Designing a binder for the RES domain-containing protein

What does this target offer a binder? The covered surface of this RES domain-containing protein, from unclassified Mesorhizobium, is rich in lysine and arginine. Between those positive charges lie small polar residues and a greasy patch.

Target: MHVYRIEHPNHPDEGPWQTGAVYRYDANRREDACSAYDHPGPRCSGEAGTALSHIFRQDRSARESYVFGFRSKTQLVLWFSSKAGRQAMQEAGTATLRVYEVAPEHVAKGNRQVAFKRDAARPVATLNLATFKPAGEC
Starting binder: MKVTWKNGRAKAETTHEKSGKNYELHMKLDREEKVLYVMAVDEATERAGDVELPVSAGMSLAEVANKALDYIRTSDESDFNIYR

Predicted starting complex, target first:
Amino acid sequence: MHVYRIEHPNHPDEGPWQTGAVYRYDANRREDACSAYDHPGPRCSGEAGTALSHIFRQDRSARESYVFGFRSKTQLVLWFSSKAGRQAMQEAGTATLRVYEVAPEHVAKGNRQVAFKRDAARPVATLNLATFKPAGEC
Amino acid sequence: MKVTWKNGRAKAETTHEKSGKNYELHMKLDREEKVLYVMAVDEATERAGDVELPVSAGMSLAEVANKALDYIRTSDESDFNIYR
């Protein structure tokens, strides 16, 4: 299955919170969307009973092999719904949209996001965060 | 039923005809990319599925919303619900 992850183009273990990309999103989101920080985490009631919430109720060592992503462009857009905010992340050079092919058993599905084993995932595309068209090479 | 749009986002509700399940729709319209992003939440389980629907440049906001409502009401549930 495909999984969509916002990550640093040259440091794929660095997600948008580690790089400060979500700060650039929030500074540029205008009135299009709520803050990237206003979305519920994997243990919230809206994720209750999901595989995602189950993984994040286990001890730290069980979840350390997982990184966050989205099962679809829809999940991503409902989290990062400001196109202007996503464009700012892309233009700063600290975030891009990576598409991974990963076996379903390595994905913990949630309602608003997923977690997946990046070491078991194969990158298959790099997309622009604003348009979802193929990103150019550096 | 009137659907209120703000910043290209809207919520709506419908019942899936074949299953009788009630769905809450969360939508984001991107007119530049001509796509409607739809998340359908099963009200009984709070589990969500999603779909991307094409839109044309001439569609009103009401027509866009009705396209999503009609799709969720009449489609095979397997096309949008991952927790069926």
């Amino acid at each position: 299955m495909h999984v969509y992850r916002i990550e640093h183009p040259n440091h794929p273990d660095e997600g948008p919170w580690q790089t400060g990309a979500v700060y650039r999103y929030d500074a540029n989101r205008r009135e299009d969307a709520c803050s990237a920080y206003d979305h519920p985490g994997p243990r919230c009631s809206g994720e209750a009973g999901t595989a995602l919430s189950h993984i994040f109720r286990q001890d730290r060592s069980a979840r350390e092999s997982y990184v966050f992503g989205f099962r679809s462009k829809t999940q991503l857009v409902l989290w990062f719904s400001s196109k202007a905010g996503r464009q700012a992340m892309q233009e700063a050079g600290t975030a891009t949209l990576r598409v991974y092919e990963v076996a379903p058993e390595h994905v913990a599905k949630g309602n608003r996001q997923v977690a997946f084993k990046r070491d078991a995932a194969r990158p298959v595309a790099t997309l622009n965060l604003a348009t979802f068209k193929p990103a150019g090479e550096c | 039923m009137k659907v209120t749009w703000k910043n290209g986002r809207a919520k709506a509700e419908t019942t899936h005809e074949k299953s009788g399940k009630n769905y809450e729709l969360h939508m984001k319209l991107d007119r530049e990319e001509k796509v409607l992003y739809v998340m359908a939440v099963d009200e009984a389980t709070e589990r969500a599925g999603d779909v991307e629907l094409p839109v044309s440049a001439g569609m009103s906001l009401a027509e866009v919303a009705n396209k999503a409502l009609d799709y969720i009401r009449t489609s095979d549930e397997s096309d949008f619900n991952i927790y069926r």

On the target, Arg71, Lys73, Lys83 and Lys109 supply much of the charge, while Val77, Leu78 and Phe132 supply the grease. The starting binder, a minibinder, meets Lys83 with Asp30, Glu32 and Glu33, Arg71 with Asp50, and the greasy patch with Tyr37 and Met39. Every structure and verdict below is a computed prediction of interface quality; none has been tested by experiment.

What happens when the starting design, the first running best, takes the substitution Asp50 to Ala? It is strongly disfavored by the calculation, so Asp50 stays. In its strand, Asp50 forms a salt bridge with target Arg71, hydrogen-bonds to Ser72 and rests against Thr74. Alanine has neither charge nor polar group to replace these, which probably explains the result. The model finds no dependable placement for the variant.

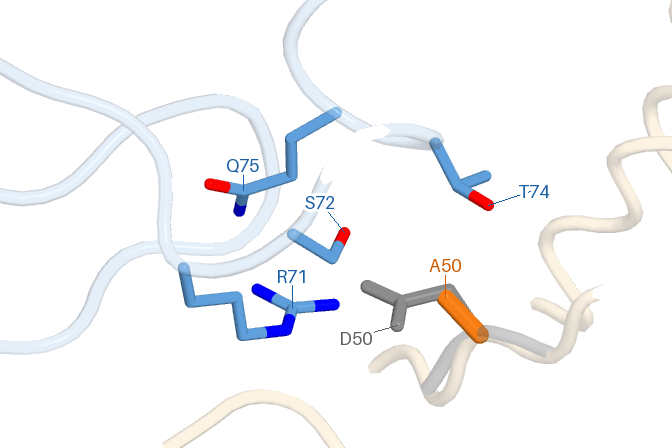
Asp50 to Ala, with the old side chain in gray, the new one in orange and target residues Arg71, Ser72, Thr74 and Gln75 in blue. Only one of the repeated predictions is pictured each time, with dashes for its possible hydrogen bonds; some don't hold up in repeat predictions, and the text doesn't count them.

Does Lys34 to Glu, a full reversal of charge, matter? The predicted effect is close to nil, and the running best is kept. Residue 34 of the binder has no steady target contact before or after, which fits the flat result. Nearby, binder Glu33 picks up a salt bridge with target Lys133, without visible benefit.

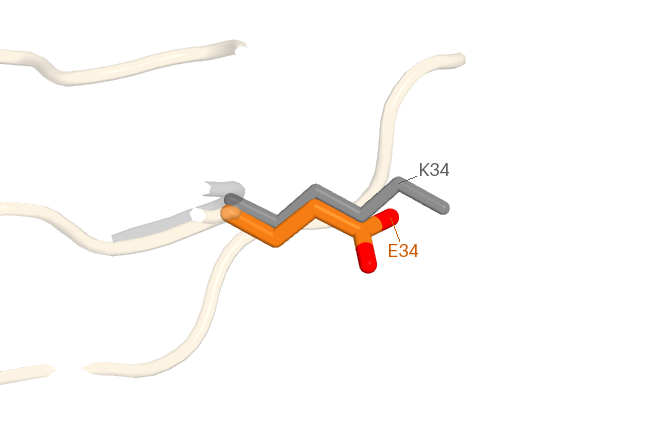
Lys34 to Glu, with no target residue close enough to be drawn.

How does the strand around Asp50 take two substitutions at once, Gly49 to Val and Glu52 to Phe? Predicted binding is much weaker, and neither is carried forward. Gly49 only grazes target Arg71, while Glu52 lies against Lys73. Phenylalanine gives up the negative charge beside that lysine, a possible cause, but the pair cannot be separated and the new pose is unreliable.

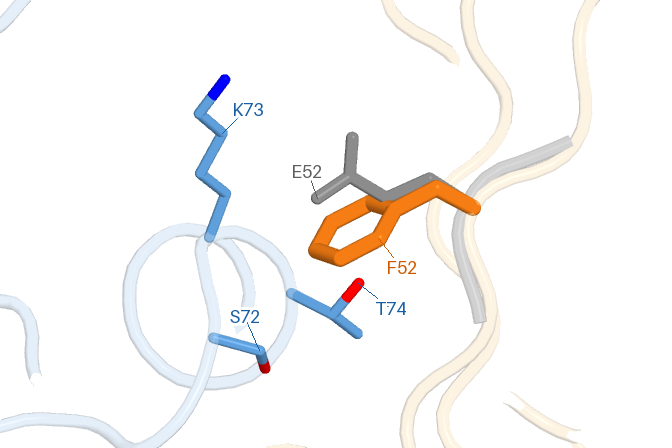
Glu52 to Phe, near target residues Ser72, Lys73 and Thr74.

Can a small polar side chain stand in for the large aromatic one in Tyr37 to Asn? By the model, this candidate is far less likely to bind, and Tyr37 remains. The tyrosine spreads over target Lys73, Thr74, Val77 and Phe132. Asparagine is smaller and not aromatic, so it probably cannot cover that patch; no trustworthy pose emerges to show what it touches instead.

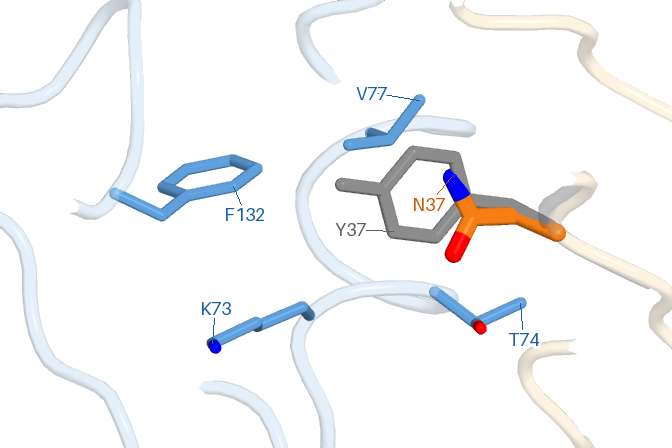
Tyr37 to Asn, near target residues Lys73, Thr74, Val77 and Phe132.

What if four contact residues change together: Arg9 to Gln, Tyr37 to His, Met39 to Gln and Asp50 to Leu? The calculation disfavors the set heavily, and the running best is unchanged. At stake are Arg9's hydrogen bond to target Ser81, Tyr37's broad contact, Met39's packing against Leu78 and Asp50's salt bridge with Arg71. Losing that last charge is a likely contributor, though the set cannot apportion blame, and its pose is not dependable.

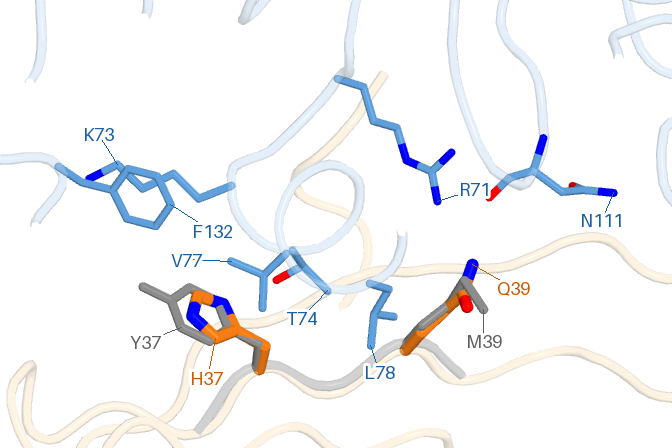
Tyr37 to His and Met39 to Gln, near target residues Arg71, Lys73, Thr74, Val77, Leu78, Asn111 and Phe132.

And Arg9 to Leu on its own? This one is favored by the calculation, and Leu9 joins the running best. Arg9 both hydrogen-bonds to and packs against target Ser81; leucine keeps the packing and loses the bond. Binder Glu33 also lets go of Thr131. The listed contacts show only losses, so they do not explain the gain.

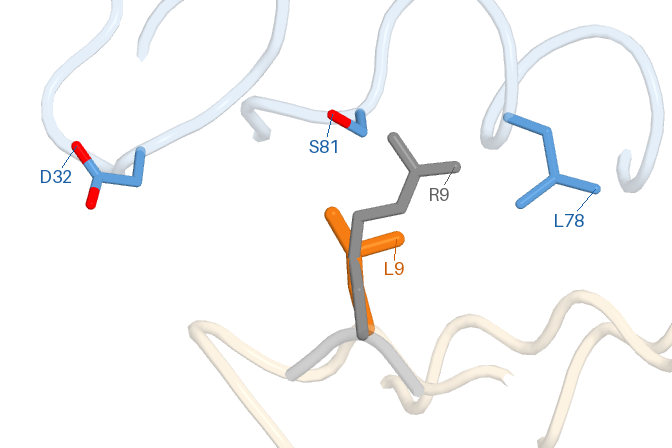
Arg9 to Leu, near target residues Asp32, Leu78 and Ser81.

Next come Arg47 to Glu and Ile82 to Ala, made together; where do they lead? Predicted binding is stronger, and both are carried forward. Arg47 had hydrogen-bonded to the backbone of target Gly49, and Ile82 had packed on Arg71. Glu47 merely brushes Asn111, and Ala82 has no steady contact, while binder Glu46 now rests on target Gly46. Exchanging a positive for a negative charge may suit this positively charged surface, but the pair shares the credit.

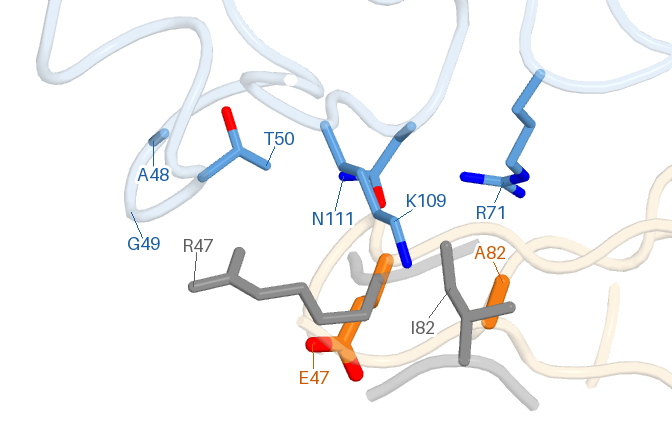
Arg47 to Glu and Ile82 to Ala, near target residues Ala48, Gly49, Thr50, Arg71, Lys109 and Asn111.

Would Val51 to Ile with Glu52 to Arg help the same strand? The model's answer is strongly negative, and the running best stands. Ile51 does gain a backbone hydrogen bond to target Thr74. Arg52, however, brings a positive charge close to Lys73, where Glu52 had made light contact, and repulsion there is a plausible cause. Met39 also loses its packing on Gln75.

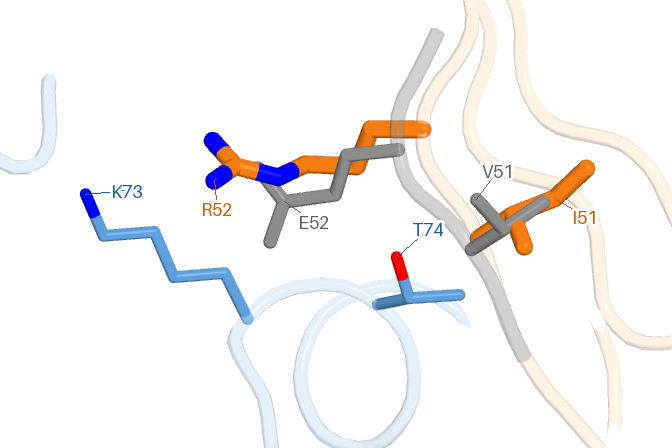
Val51 to Ile and Glu52 to Arg, near target residues Lys73 and Thr74.

Can histidine serve at two acidic positions, through Asp50 to His and Glu52 to His? This candidate is far less likely to bind, by the model, and it is set aside. Asp50 holds Arg71 and Ser72 of the target, and Glu52 lightly touches Lys73 and Thr74. Histidine does not carry the negative charge that suits these neighbors, which may be the trouble. The predicted pose is too uncertain to show replacement contacts.

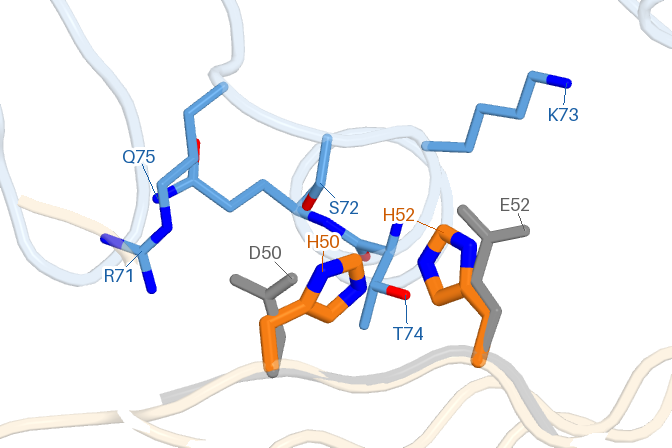
Asp50 to His and Glu52 to His, near target residues Arg71, Ser72, Lys73, Thr74 and Gln75.

What follows from Met39 to Glu and Glu52 to Ile, which put a charge where there was grease and grease where there was a charge? A large drop in predicted binding, so neither is kept. Met39 had packed on target Gln75, Leu78 and Arg112. In a shifted pose, Glu39 instead forms a salt bridge with Arg71 and a hydrogen bond to Ser72, while Ile52 packs on Phe132. These new contacts look respectable and do not by themselves explain the loss.

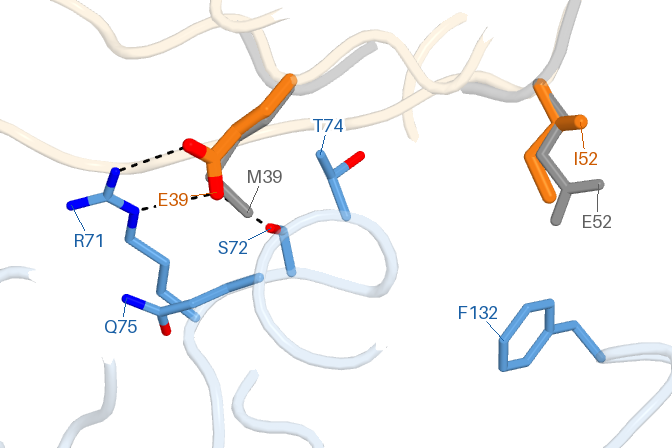
Met39 to Glu and Glu52 to Ile, near target residues Arg71, Ser72, Thr74, Gln75 and Phe132.

Four substitutions arrive at once: His26 to Asn, Glu33 to Asp, Glu46 to Gly and Asn81 to Asp. How do they fare? The predicted effect is positive, and all four enter the running best. Asp33 forms a salt bridge with target Lys83, which Glu33 had only skimmed; opposite charges pairing there may help. Gly46 makes a backbone hydrogen bond to Asn111, Asp81 grazes Arg71, and Ala82 gains a backbone bond to Arg71. On the debit side, Asn26 touches Leu78 only lightly and Tyr37 loses Phe132. No single change can claim the gain.

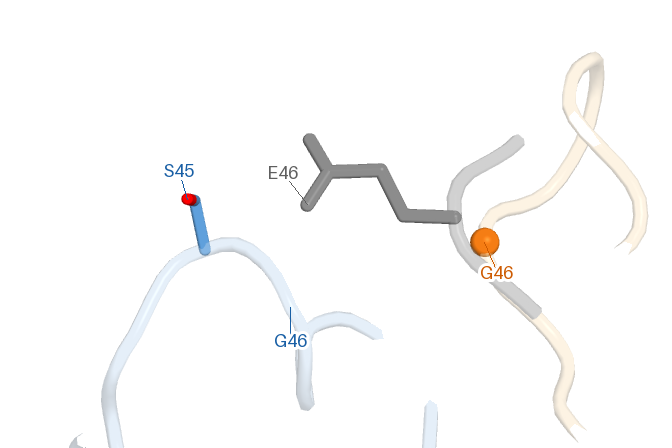
Glu46 to Gly, near target residues Ser45 and Gly46.

Is there room for Asn7 to Lys and Glu52 to Leu? Predicted binding falls sharply, and the running best holds. Lys7 reaches the backbone of target Glu31 and packs on Glu31 and Asp32, whereas Asn7 had packed on Arg30 and Asp32. Leu52 keeps only a faint touch on Thr74. Elsewhere, Gly46 and Ala48 both lose their backbone bonds to Asn111, a possible reason for the fall, though the two substitutions cannot be told apart.

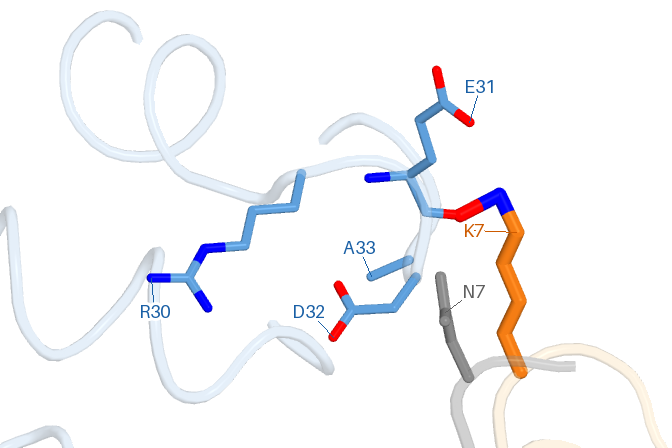
Asn7 to Lys, near target residues Arg30, Glu31, Asp32 and Ala33.

What do Asp30 to Ser and Ala48 to Gln do in combination? They are strongly disfavored, and the previous residues stay. Ser30 has no steady contact where Asp30 held target Lys83 in a salt bridge, and that lost charge pairing probably hurts. Gln48 keeps its backbone bond to Arg71, and its side chain reaches the backbone of Asn111. Tyr37 also comes off Lys73, so the blame stays shared.

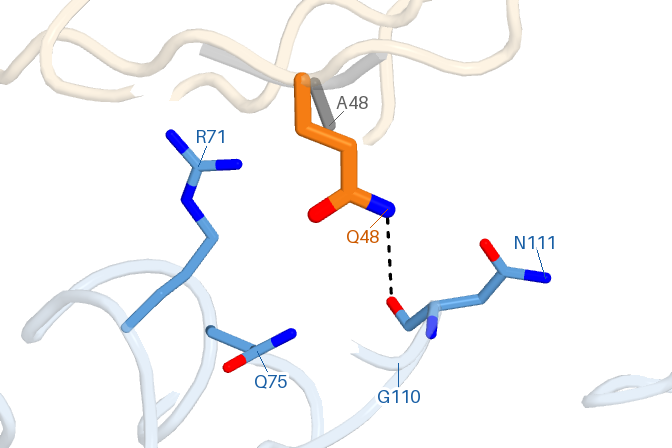
Ala48 to Gln, near target residues Arg71, Gln75, Gly110 and Asn111.

Does Glu47 to Arg, which restores the starting residue at this one position, change the picture? It does: predicted binding is weaker, plainly though not drastically, and Glu47 stays. Either side chain barely meets target Asn111, so direct contact says little. An added positive charge on a surface already rich in them is a reasonable suspect. Around it, Leu9 loses Ser81, and Ala82's backbone bond moves from Arg71 to Lys109.

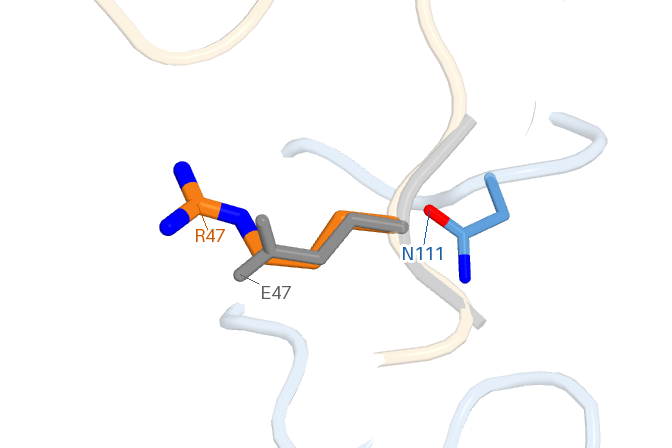
Glu47 to Arg, near target residue Asn111.

How about Asn26 to Val, Asp33 to Asn, Val41 to Asp and Asp50 to Gln as a group? The group is much less likely to bind, by the model, and is not adopted. There are gains: Val26 packs on target Leu78, and Asp41 forms a salt bridge with Arg112. But Gln50 keeps Ser72 without the salt bridge to Arg71, and both Asp30 and residue 33 lose theirs with Lys83. Lost charge pairing is the likeliest account, though it cannot be pinned on one substitution.

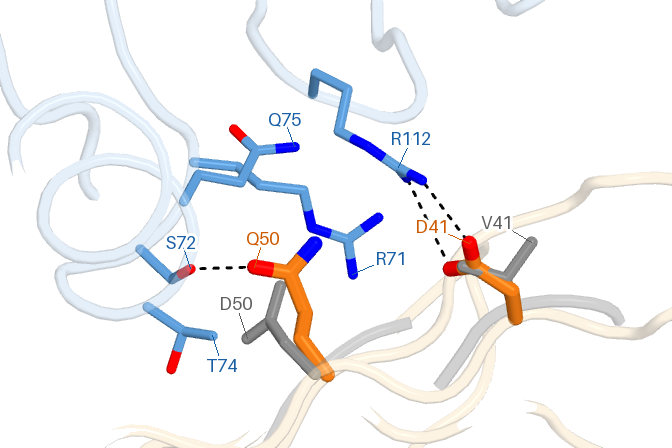
Val41 to Asp and Asp50 to Gln, near target residues Arg71, Ser72, Thr74, Gln75 and Arg112.

Could an aromatic ring replace the acid in Asp33 to Tyr? The calculation disfavors it by a wide margin, and Asp33 is retained. Tyr33 packs on target Thr131 and Lys133, but the salt bridge with Lys83 is gone. With a single substitution, the inference is cleaner: a negative charge seems to matter more here than extra surface.

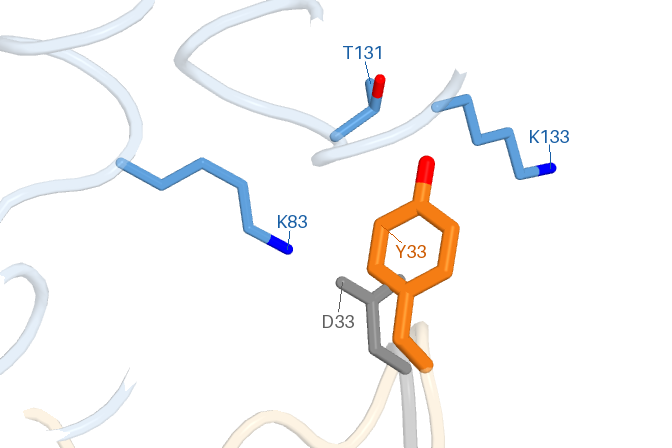
Asp33 to Tyr, near target residues Lys83, Thr131 and Lys133.

What becomes of the design with Asn26 to His, Glu32 to Asp, Ala48 to Phe and Asp81 to Ser? Its predicted binding is much weaker, and nothing is carried over. His26 packs on target Leu78, and Phe48 packs on Arg71 and Asn111. Yet the shorter Asp32 only skims Lys83, Ser81 loses its light touch on Arg71, and backbone bonds from residues 46 and 48 to Asn111 disappear. The bulk of Phe48 may disturb that edge, but the set does not isolate it.

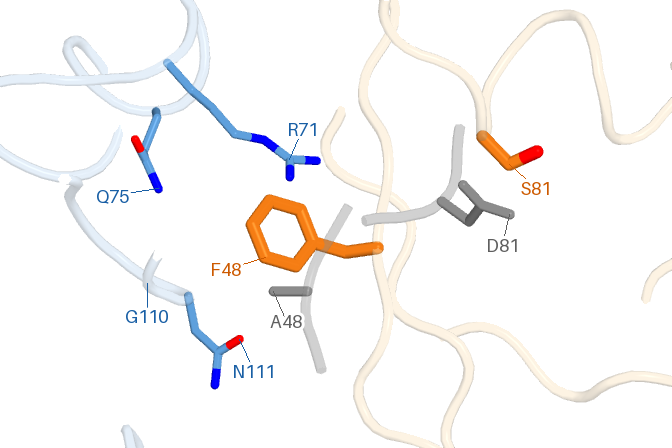
Ala48 to Phe and Asp81 to Ser, near target residues Arg71, Gln75, Gly110 and Asn111.

And Gly49 to Tyr with Asp81 to Ser? This pair too is strongly disfavored, leaving the running best as it was. Tyr49 touches target Arg71 no more than Gly49 did, so its added size buys no contact, and Ser81 makes none. Ala48 loses its backbone bond to Asn111 and Ala82 its bond to Arg71, losses that may contribute.

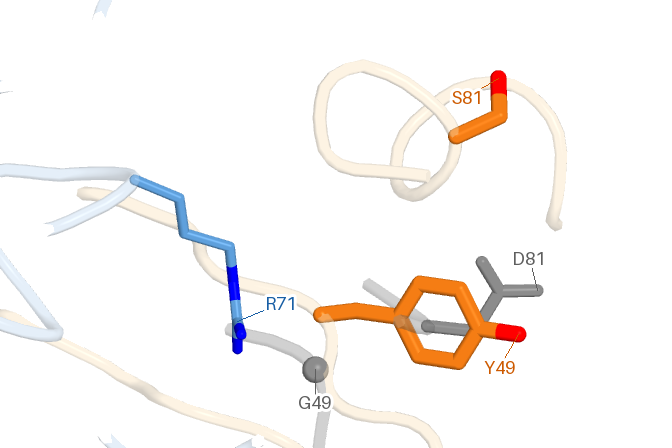
Gly49 to Tyr and Asp81 to Ser, near target residue Arg71.

Which design comes out on top? It is the one carrying Leu9, Asn26, Asp33, Gly46, Glu47, Asp81 and Ala82, and by the model it is far more likely to bind than the starting design.

Best design: MKVTWKNGLAKAETTHEKSGKNYELNMKLDREDKVLYVMAVDEATGEAGDVELPVSAGMSLAEVANKALDYIRTSDESDFDAYR

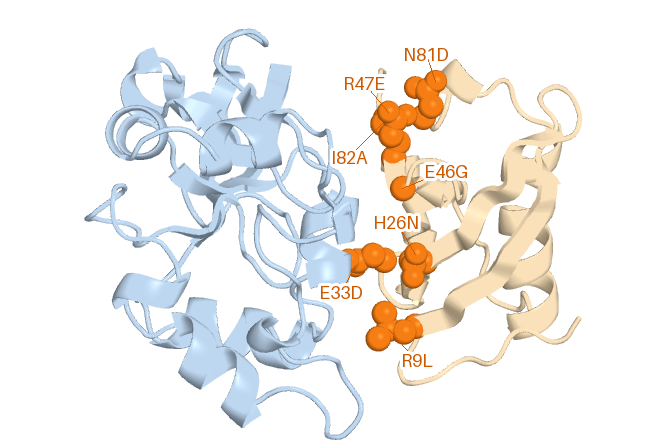
The whole final complex, with the target in pale blue, the binder in pale orange and the side chains that differ from the start as orange spheres.

So what does this target want from a binder? Above all, the predictions favor negative charge facing its lysines and arginines. Asp50, opposite Arg71 and Ser72, is the clearest case: alanine alone is heavily disfavored, and leucine, histidine and glutamine fail in company. Asp33, opposite Lys83, should stay acidic, since tyrosine alone does badly. Asp30 and Glu32 face the same lysine and are best kept, though their replacements were only tried alongside others. At position 47, glutamate is preferred to arginine.

The greasy patch wants Tyr37; asparagine alone is a poor substitute, and histidine fares no better within a set. Met39 probably belongs beside it, but its polar replacements never stood alone. Leu9 is favored over arginine, for reasons the contacts leave open.

Along the strand edge facing Asn111 and Arg71, small residues at 46, 48 and 49 look safest, because backbone bonds do much of the work there. Bulkier choices at 48 and 49 failed, always with partners. Glu52 is also best left alone: every set that replaced it did much worse, though none isolates it. Position 34, away from the target, seems free to vary. What to avoid, then, is trading an acid that faces a lysine or arginine for a neutral or positive residue, even when the newcomer finds contacts of its own.